Biochemist: One tyrosine on a helix of this target has nanobody side chains all around it. The target is an outer membrane protein from Gammaproteobacteria: MKKLFAAAIFLSVIPNAYALSHGDTATLKEGTFNCKKLTDFYEMISYIQDKDQQGMMGLITSGKCRLLKESMTVEIQNVDDKGFVFFITPGGHGGWSATQFFKE

The starting nanobody, numbered sequentially rather than by an antibody scheme, is: QVQLVESGGGLVQAGASLRLSCAASGSIDSSDIAAMGWYRQAPGKQRELVAAIFPGPGETNYADSVKGRFTISRDRAKNMVYLQMNSLKPEDTAVYYCNFLIRRRGQLQFSWGQGTQVTVSS

Structure prediction before any mutation:
Amino acid sequence: MKKLFAAAIFLSVIPNAYALSHGDTATLKEGTFNCKKLTDFYEMISYIQDKDQQGMMGLITSGKCRLLKESMTVEIQNVDDKGFVFFITPGGHGGWSATQFFKE
Amino acid sequence: QVQLVESGGGLVQAGASLRLSCAASGSIDSSDIAAMGWYRQAPGKQRELVAAIFPGPGETNYADSVKGRFTISRDRAKNMVYLQMNSLKPEDTAVYYCNFLIRRRGQLQFSWGQGTQVTVSS
Repeated sequence: MKKLFAAAIFLSVIPNAYALSHGDTATLKEGTFNCKKLTDFYEMISYIQDKDQQGMMGLITSGKCRLLKESMTVEIQNVDDKGFVFFITPGGHGGWSATQFFKE
Repeated sequence: QVQLVESGGGLVQAGASLRLSCAASGSIDSSDIAAMGWYRQAPGKQRELVAAIFPGPGETNYADSVKGRFTISRDRAKNMVYLQMNSLKPEDTAVYYCNFLIRRRGQLQFSWGQGTQVTVSS
């Protein structure tokens, strides 16, 4: 598994100018992951930090998470104050990600 | 760096209760805590997520095996997370680890405790 957090995301002191909001269209970066449930996303982060390739692949092969091979444009449904993002694909499938995984 | 210290483990009989606590040491703002959770790992088994709390959406989640018996809670002011474990069973025997998922400078990073042993005898 490649490391999924290759770039530091600079957060501007300009509040909310670049914040994701309900109803926004936004693009997930290639090479990031997203998961069906928030607990799946939580577990994937732990596997990546622990370099647990078996755990990461288990979430992917079971369909609980996926690694994007290309960027993907989605509709934002919710962004909490901790930076978790729930989105919907054009096909109507929900997913969880984080604010740093989206293109500006 | 954030250090986590678990307490409250021990040896108990089936049916008993225990309360696990996890305290964060070091400089941390409670607003930076994105999630808190408890994992357990029995010898020879993969670790299992037991319970998690997500302050942002205000959600809690439990493994099916502990629903109705275990309750996760937190003290926001003290950066503590708790696991109330009631009606303990021998299959709950494991080392229990707390973790915090912390958001700093746009990055999410886990901190883990060293673990506390819970042993439930029949």

Structural biologist: That is the target's Tyr42, contacted by all three CDRs and the framework. Nearby, the nanobody's Arg47 forms a salt bridge with target Asp50. Every structure and outcome here comes from prediction, and no affinity has been measured.

Biochemist: What does R103F do in CDR3?

Structural biologist: The modelled interaction gets weaker. Arginine's hydrogen bond to target Gln100 gives way to packing against target Lys82 and Gly83. The ring cannot replace that bond, which may explain the loss.

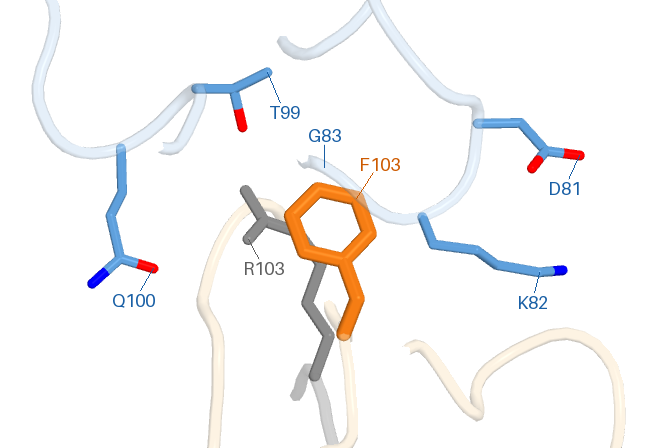
R103F near target Lys82, Gly83 and Gln100, with the old side chain gray, the new one orange and the target blue. These views use one predicted model apiece and draw its polar contacts as dashes; the text goes by what most predictions agree on, which may be fewer bonds.

Biochemist: And R103N?

Structural biologist: That strengthens the modelled interaction and becomes the baseline. Asparagine trades the bond with target Gln100 for one with the backbone of target Lys82. A short, neutral hydrogen-bond donor seems to suit this spot beside a lysine.

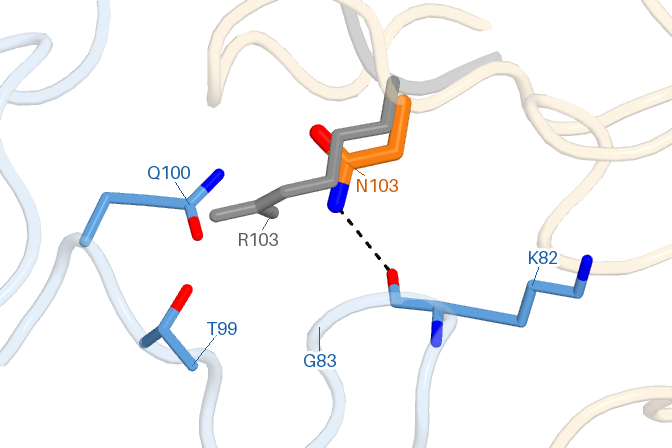
R103N with target Lys82, Gly83 and Gln100.

Biochemist: How does F54M fare in CDR2?

Structural biologist: It is predicted to be much weaker. Phenylalanine lies against target Leu38, Thr39, Tyr42 and Phe84, and methionine misses Phe84. A flexible chain probably fills this partly aromatic patch less well than a broad ring.

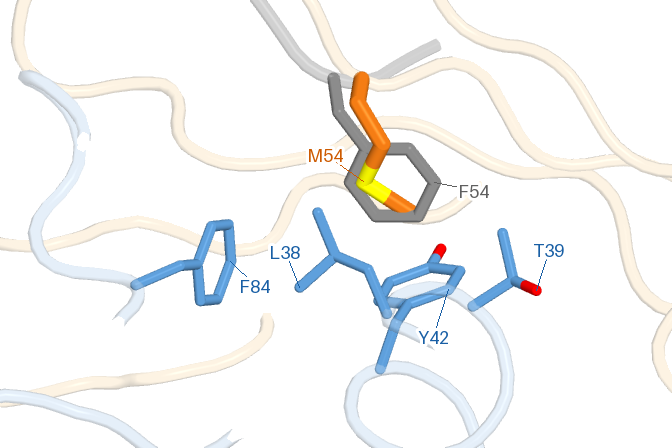
F54M among target Leu38, Thr39, Tyr42 and Phe84.

Biochemist: What about F110L in CDR3?

Structural biologist: The modelled interaction is essentially unchanged, so phenylalanine stays. Leucine still packs on target Ile45 and Ser46. It loses target Tyr42 and swaps a backbone hydrogen bond to target Gln49 for packing.

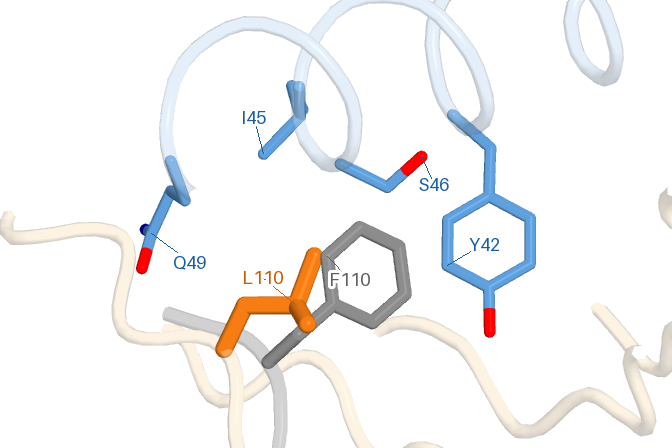
F110L beside target Tyr42, Ile45, Ser46 and Gln49.

Biochemist: What happens with P57L/Q109R?

Structural biologist: The modelled interaction gets stronger, and both enter the baseline. In CDR2, leucine keeps proline's contact with target Asp80 and also reaches Trp96, a good hydrophobic partner. In CDR3, residue 109 only grazes target Gln49 either way. Leucine looks the likelier contributor, but the trial cannot separate them.

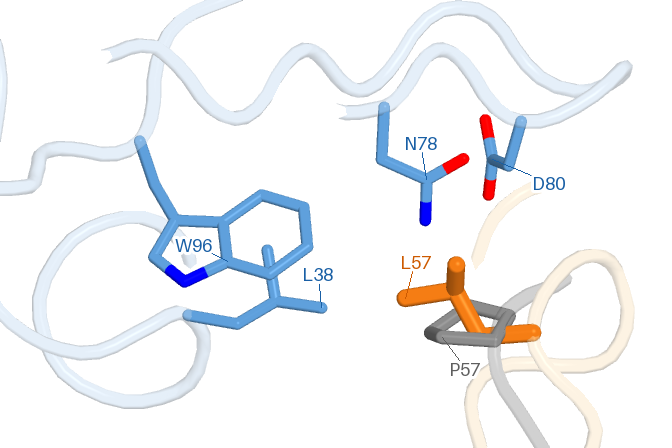
P57L near target Asp80 and Trp96.

Biochemist: And N61L/F110D?

Structural biologist: The modelled interaction weakens sharply, and the nanobody shifts position. Residue 61 in CDR2 adds target Leu38 to its Thr39 contact. Aspartate at 110 abandons target Tyr42 and Ile45 and only brushes Ser46 and Gln49. A charge probably suits that greasy surface poorly, though either substitution could contribute.

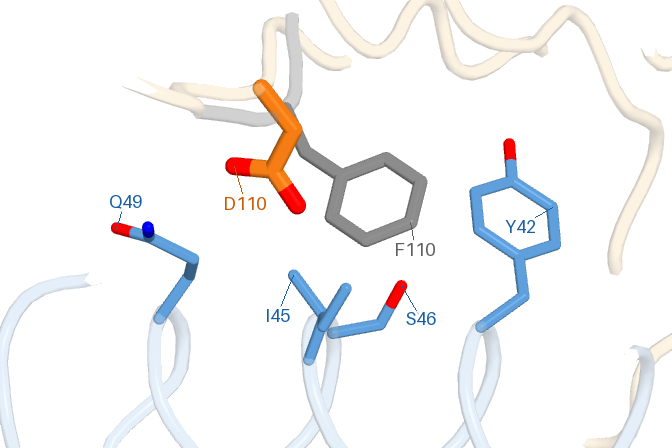
F110D with target Tyr42, Ile45, Ser46 and Gln49.

Biochemist: What comes of F54G/N99R?

Structural biologist: A far weaker modelled interaction, with no reliable placement of the nanobody. Glycine removes the ring at 54, while bulky arginine replaces a CDR3 asparagine that hydrogen-bonds to target Tyr42. Either could be responsible.

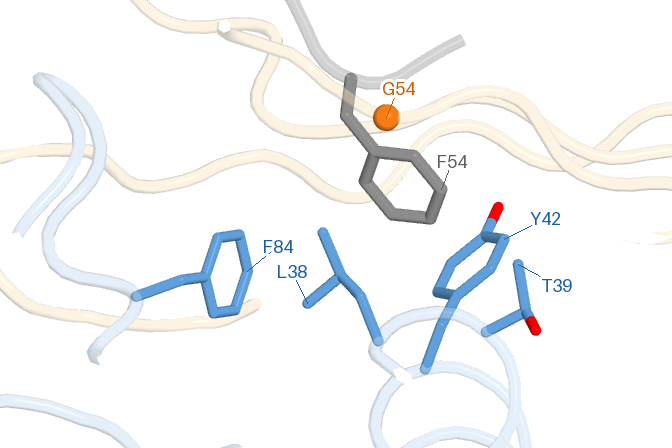
F54G with target Leu38, Thr39, Tyr42 and Phe84.

Biochemist: How about L101P in CDR3?

Structural biologist: Predicted binding is much weaker. Leucine spans target Tyr42, Ile45 and Phe84, whereas proline reaches only Tyr42. The nanobody's Gly106 also loses its backbone bond to target Gln100, so proline may distort the loop as well.

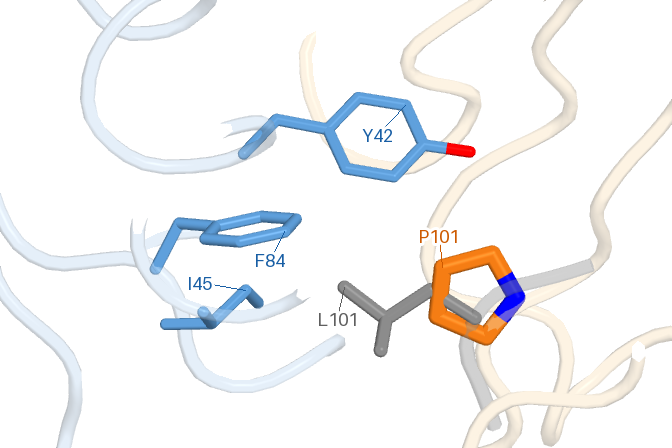
L101P against target Tyr42, Ile45 and Phe84.

Biochemist: What does F110L do on the present baseline?

Structural biologist: This time the modelled interaction gets stronger, and leucine is carried forward. It keeps phenylalanine's packing on target Tyr42, Ile45 and Ser46 and the backbone bond to Gln49, while adding packing on Gln49. The nanobody's Leu49 and Asn99 gain backbone bonds to target Glu43 and Tyr42, respectively. Only P57L/Q109R separates this from the earlier trial, so context seems to matter.

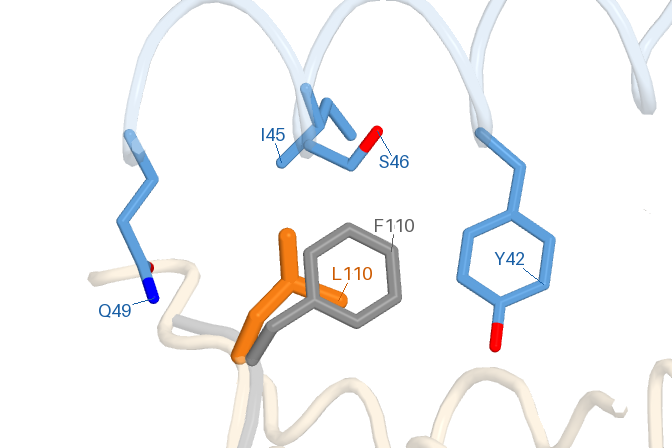
F110L with target Tyr42, Ile45, Ser46 and Gln49.

Biochemist: And G56H in CDR2?

Structural biologist: It greatly weakens the modelled interaction. Glycine hardly meets target Asp80, Asp81 and Lys82. Histidine packs on Asp80 and Lys82, but the nanobody's Leu57 loses target Asp80 and Trp96. The added side chain appears to displace its neighbour.

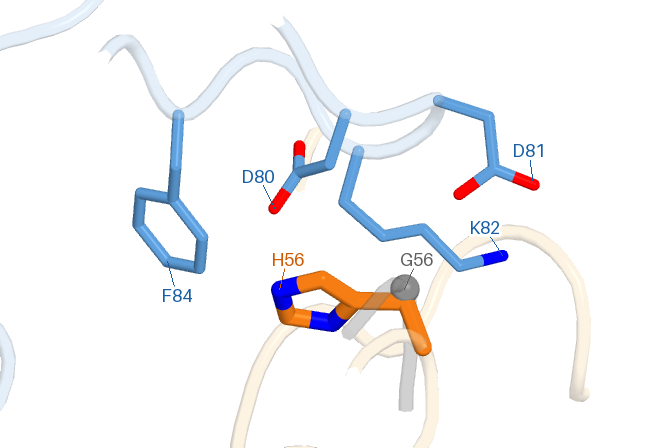
G56H near target Asp80, Asp81 and Lys82.

Biochemist: What about S31D/G106L?

Structural biologist: Predicted strength holds about level, and neither is kept. Residue 31 in CDR1 and residue 106 in CDR3 retain their backbone bonds to target Lys82 and Gln100, respectively. Leucine's added contact with target Tyr18 brings no evident benefit.

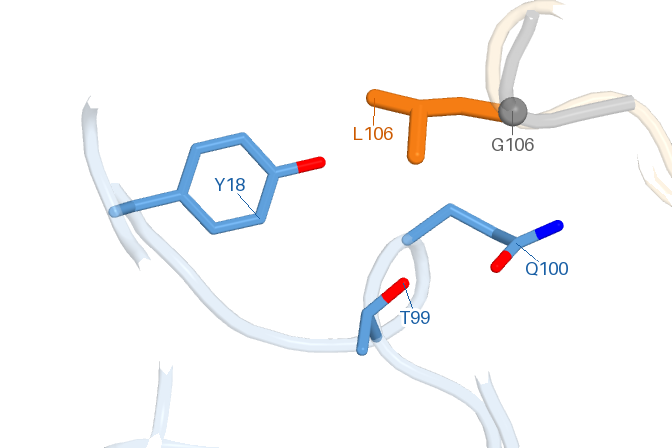
G106L with target Tyr18 and Gln100.

Biochemist: How does L110K compare?

Structural biologist: The modelled interaction is weaker. Lysine retains leucine's contacts and adds hydrogen bonds to target Ser46 and the Tyr42 backbone. However, the nanobody's Arg47 loses its own bond to Ser46, and burying a charge may cost more than the new bonds repay.

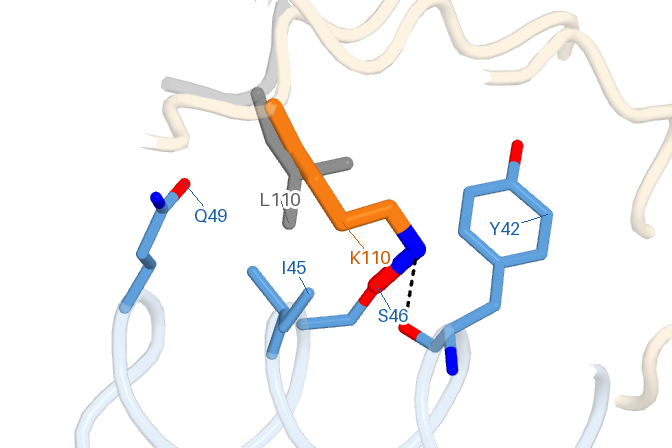
L110K beside target Tyr42, Ile45, Ser46 and Gln49.

Biochemist: And N99I?

Structural biologist: Much weaker in the model. Isoleucine keeps the packing and backbone bond with target Tyr42 but cannot make asparagine's side-chain hydrogen bond. The nanobody's Tyr39 also loses contact with that ring. This suggests the tyrosine needs a small polar partner here.

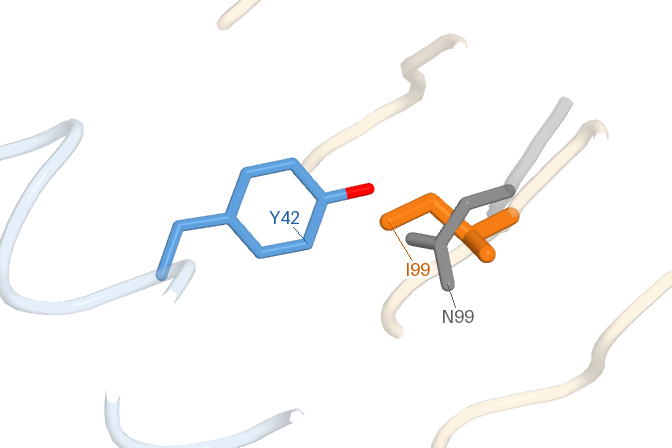
N99I next to target Tyr42.

Biochemist: What does S31L do?

Structural biologist: It weakens the modelled interaction. Serine's backbone bond to target Lys82 disappears, and leucine finds no lasting contact, although the nanobody's Asp32 gains a salt bridge to that lysine. Since aspartate preserved the bond, leucine's greasy bulk may reposition the loop.

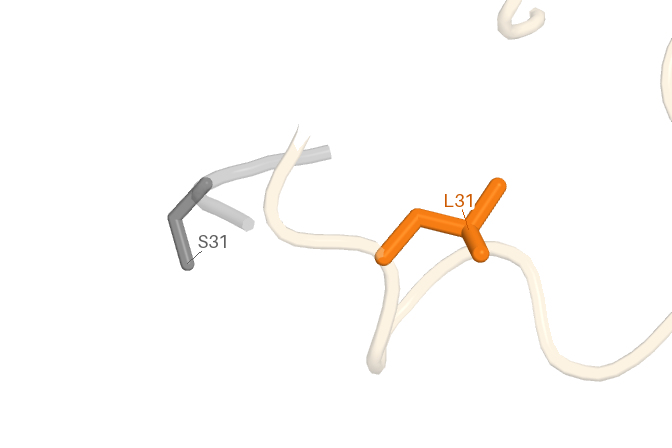
S31L, with the old binder overlaid on the new pose and no target residue near enough to draw.

Biochemist: What about F54I/L57E?

Structural biologist: The modelled interaction becomes far weaker. Isoleucine keeps target Leu38 and Thr39 but loses the aromatic Tyr42 and Phe84. Glutamate gives up leucine's packing on target Asp80 and Trp96 and puts a like charge near Asp80. Both look unfavorable, but their shares are unknown.

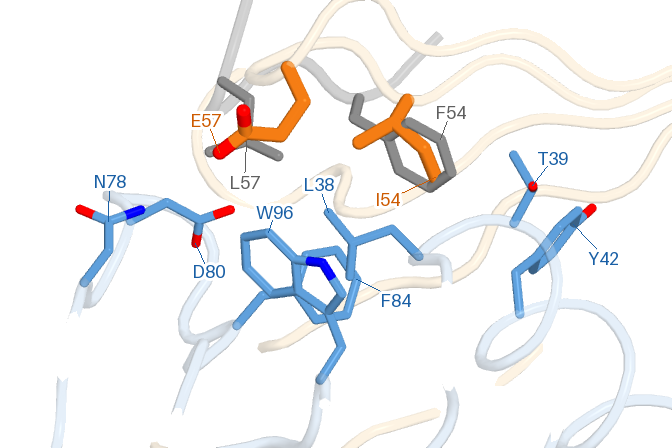
F54I/L57E with target Leu38, Thr39, Tyr42, Asp80, Phe84 and Trp96.

Biochemist: And G56I?

Structural biologist: Predicted binding weakens greatly. Isoleucine packs on target Lys82, which glycine only skims, but hydrogen bonds to target Tyr42, Glu43 and Ser46 are lost elsewhere. Together with the histidine result, this suggests the loop needs glycine's small size or backbone freedom.

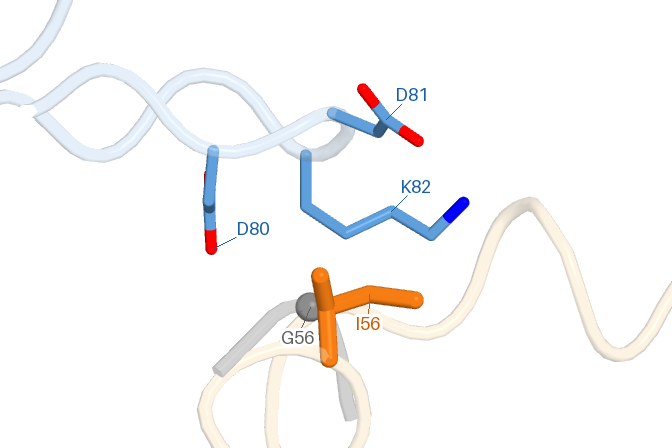
G56I near target Asp80, Asp81 and Lys82.

Biochemist: How does S31A fare?

Structural biologist: The modelled interaction hardly changes, and serine stays. Alanine preserves the backbone bond to target Lys82, so the hydroxyl seems dispensable.

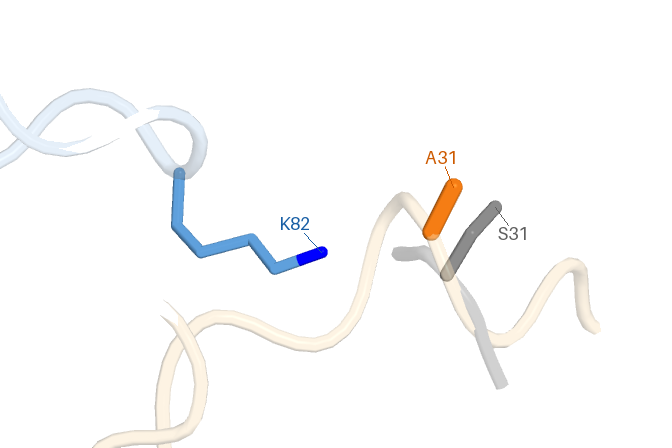
S31A beside target Lys82.

Biochemist: What happens with L108N in CDR3?

Structural biologist: The modelled interaction gets much weaker. Leucine packs on target Gln100, while asparagine makes only glancing contact there and with target Leu11 and Gln49. The nanobody's Leu110 also loses target Tyr42, so Leu108 may help seat the loop.

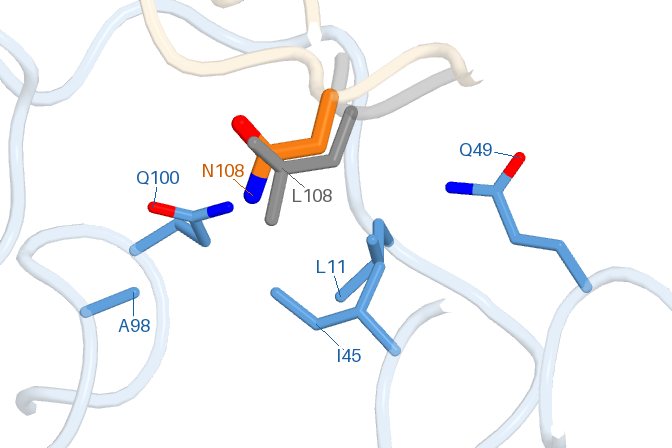
L108N with target Leu11, Gln49 and Gln100.

Biochemist: And S30Q in CDR1?

Structural biologist: Predicted strength stays about the same, so it is not kept. Both side chains sit at the rim, scarcely meeting target Lys82.

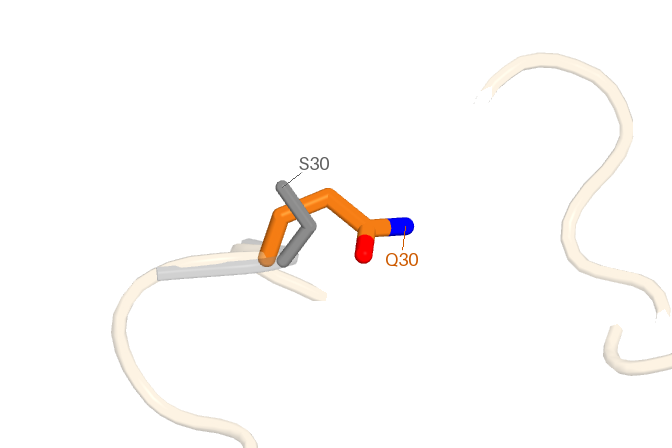
S30Q, with no target residue near enough to draw.

Biochemist: Which design is best overall?

Structural biologist: The one carrying P57L/R103N/Q109R/F110L, whose modelled interaction is far stronger than the starting design's: QVQLVESGGGLVQAGASLRLSCAASGSIDSSDIAAMGWYRQAPGKQRELVAAIFPGLGETNYADSVKGRFTISRDRAKNMVYLQMNSLKPEDTAVYYCNFLINRRGQLRLSWGQGTQVTVSS

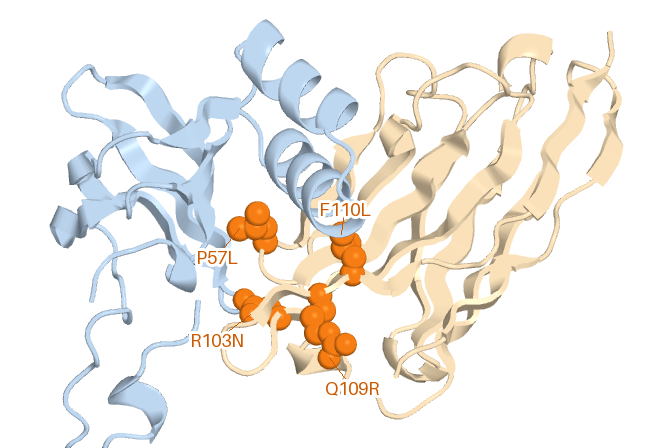
The final complex, with the target pale blue, the binder pale orange and side chains that differ from the start as orange spheres.

Biochemist: So what does this target want from a binder?

Structural biologist: The predictions favor enclosing target Tyr42 and its hydrophobic neighbours with an aromatic ring at nanobody position 54 and leucines at 101 and 110, while Asn99 hydrogen-bonds to the tyrosine. Around that core, they favor Asn103 for the target's Lys82 backbone, Leu108 against target Gln100 and probably Leu57 against target Trp96. The framework's Arg47 pairs with target Asp50, though no trial replaces it.

They disfavor shrinking the nanobody's Phe54 or Leu101, adding bulk at Gly56, and placing leucine at 31, a charge at 110 or, less certainly, an acid beside target Asp80. New contacts tend not to help predicted binding when they come at the expense of established ones.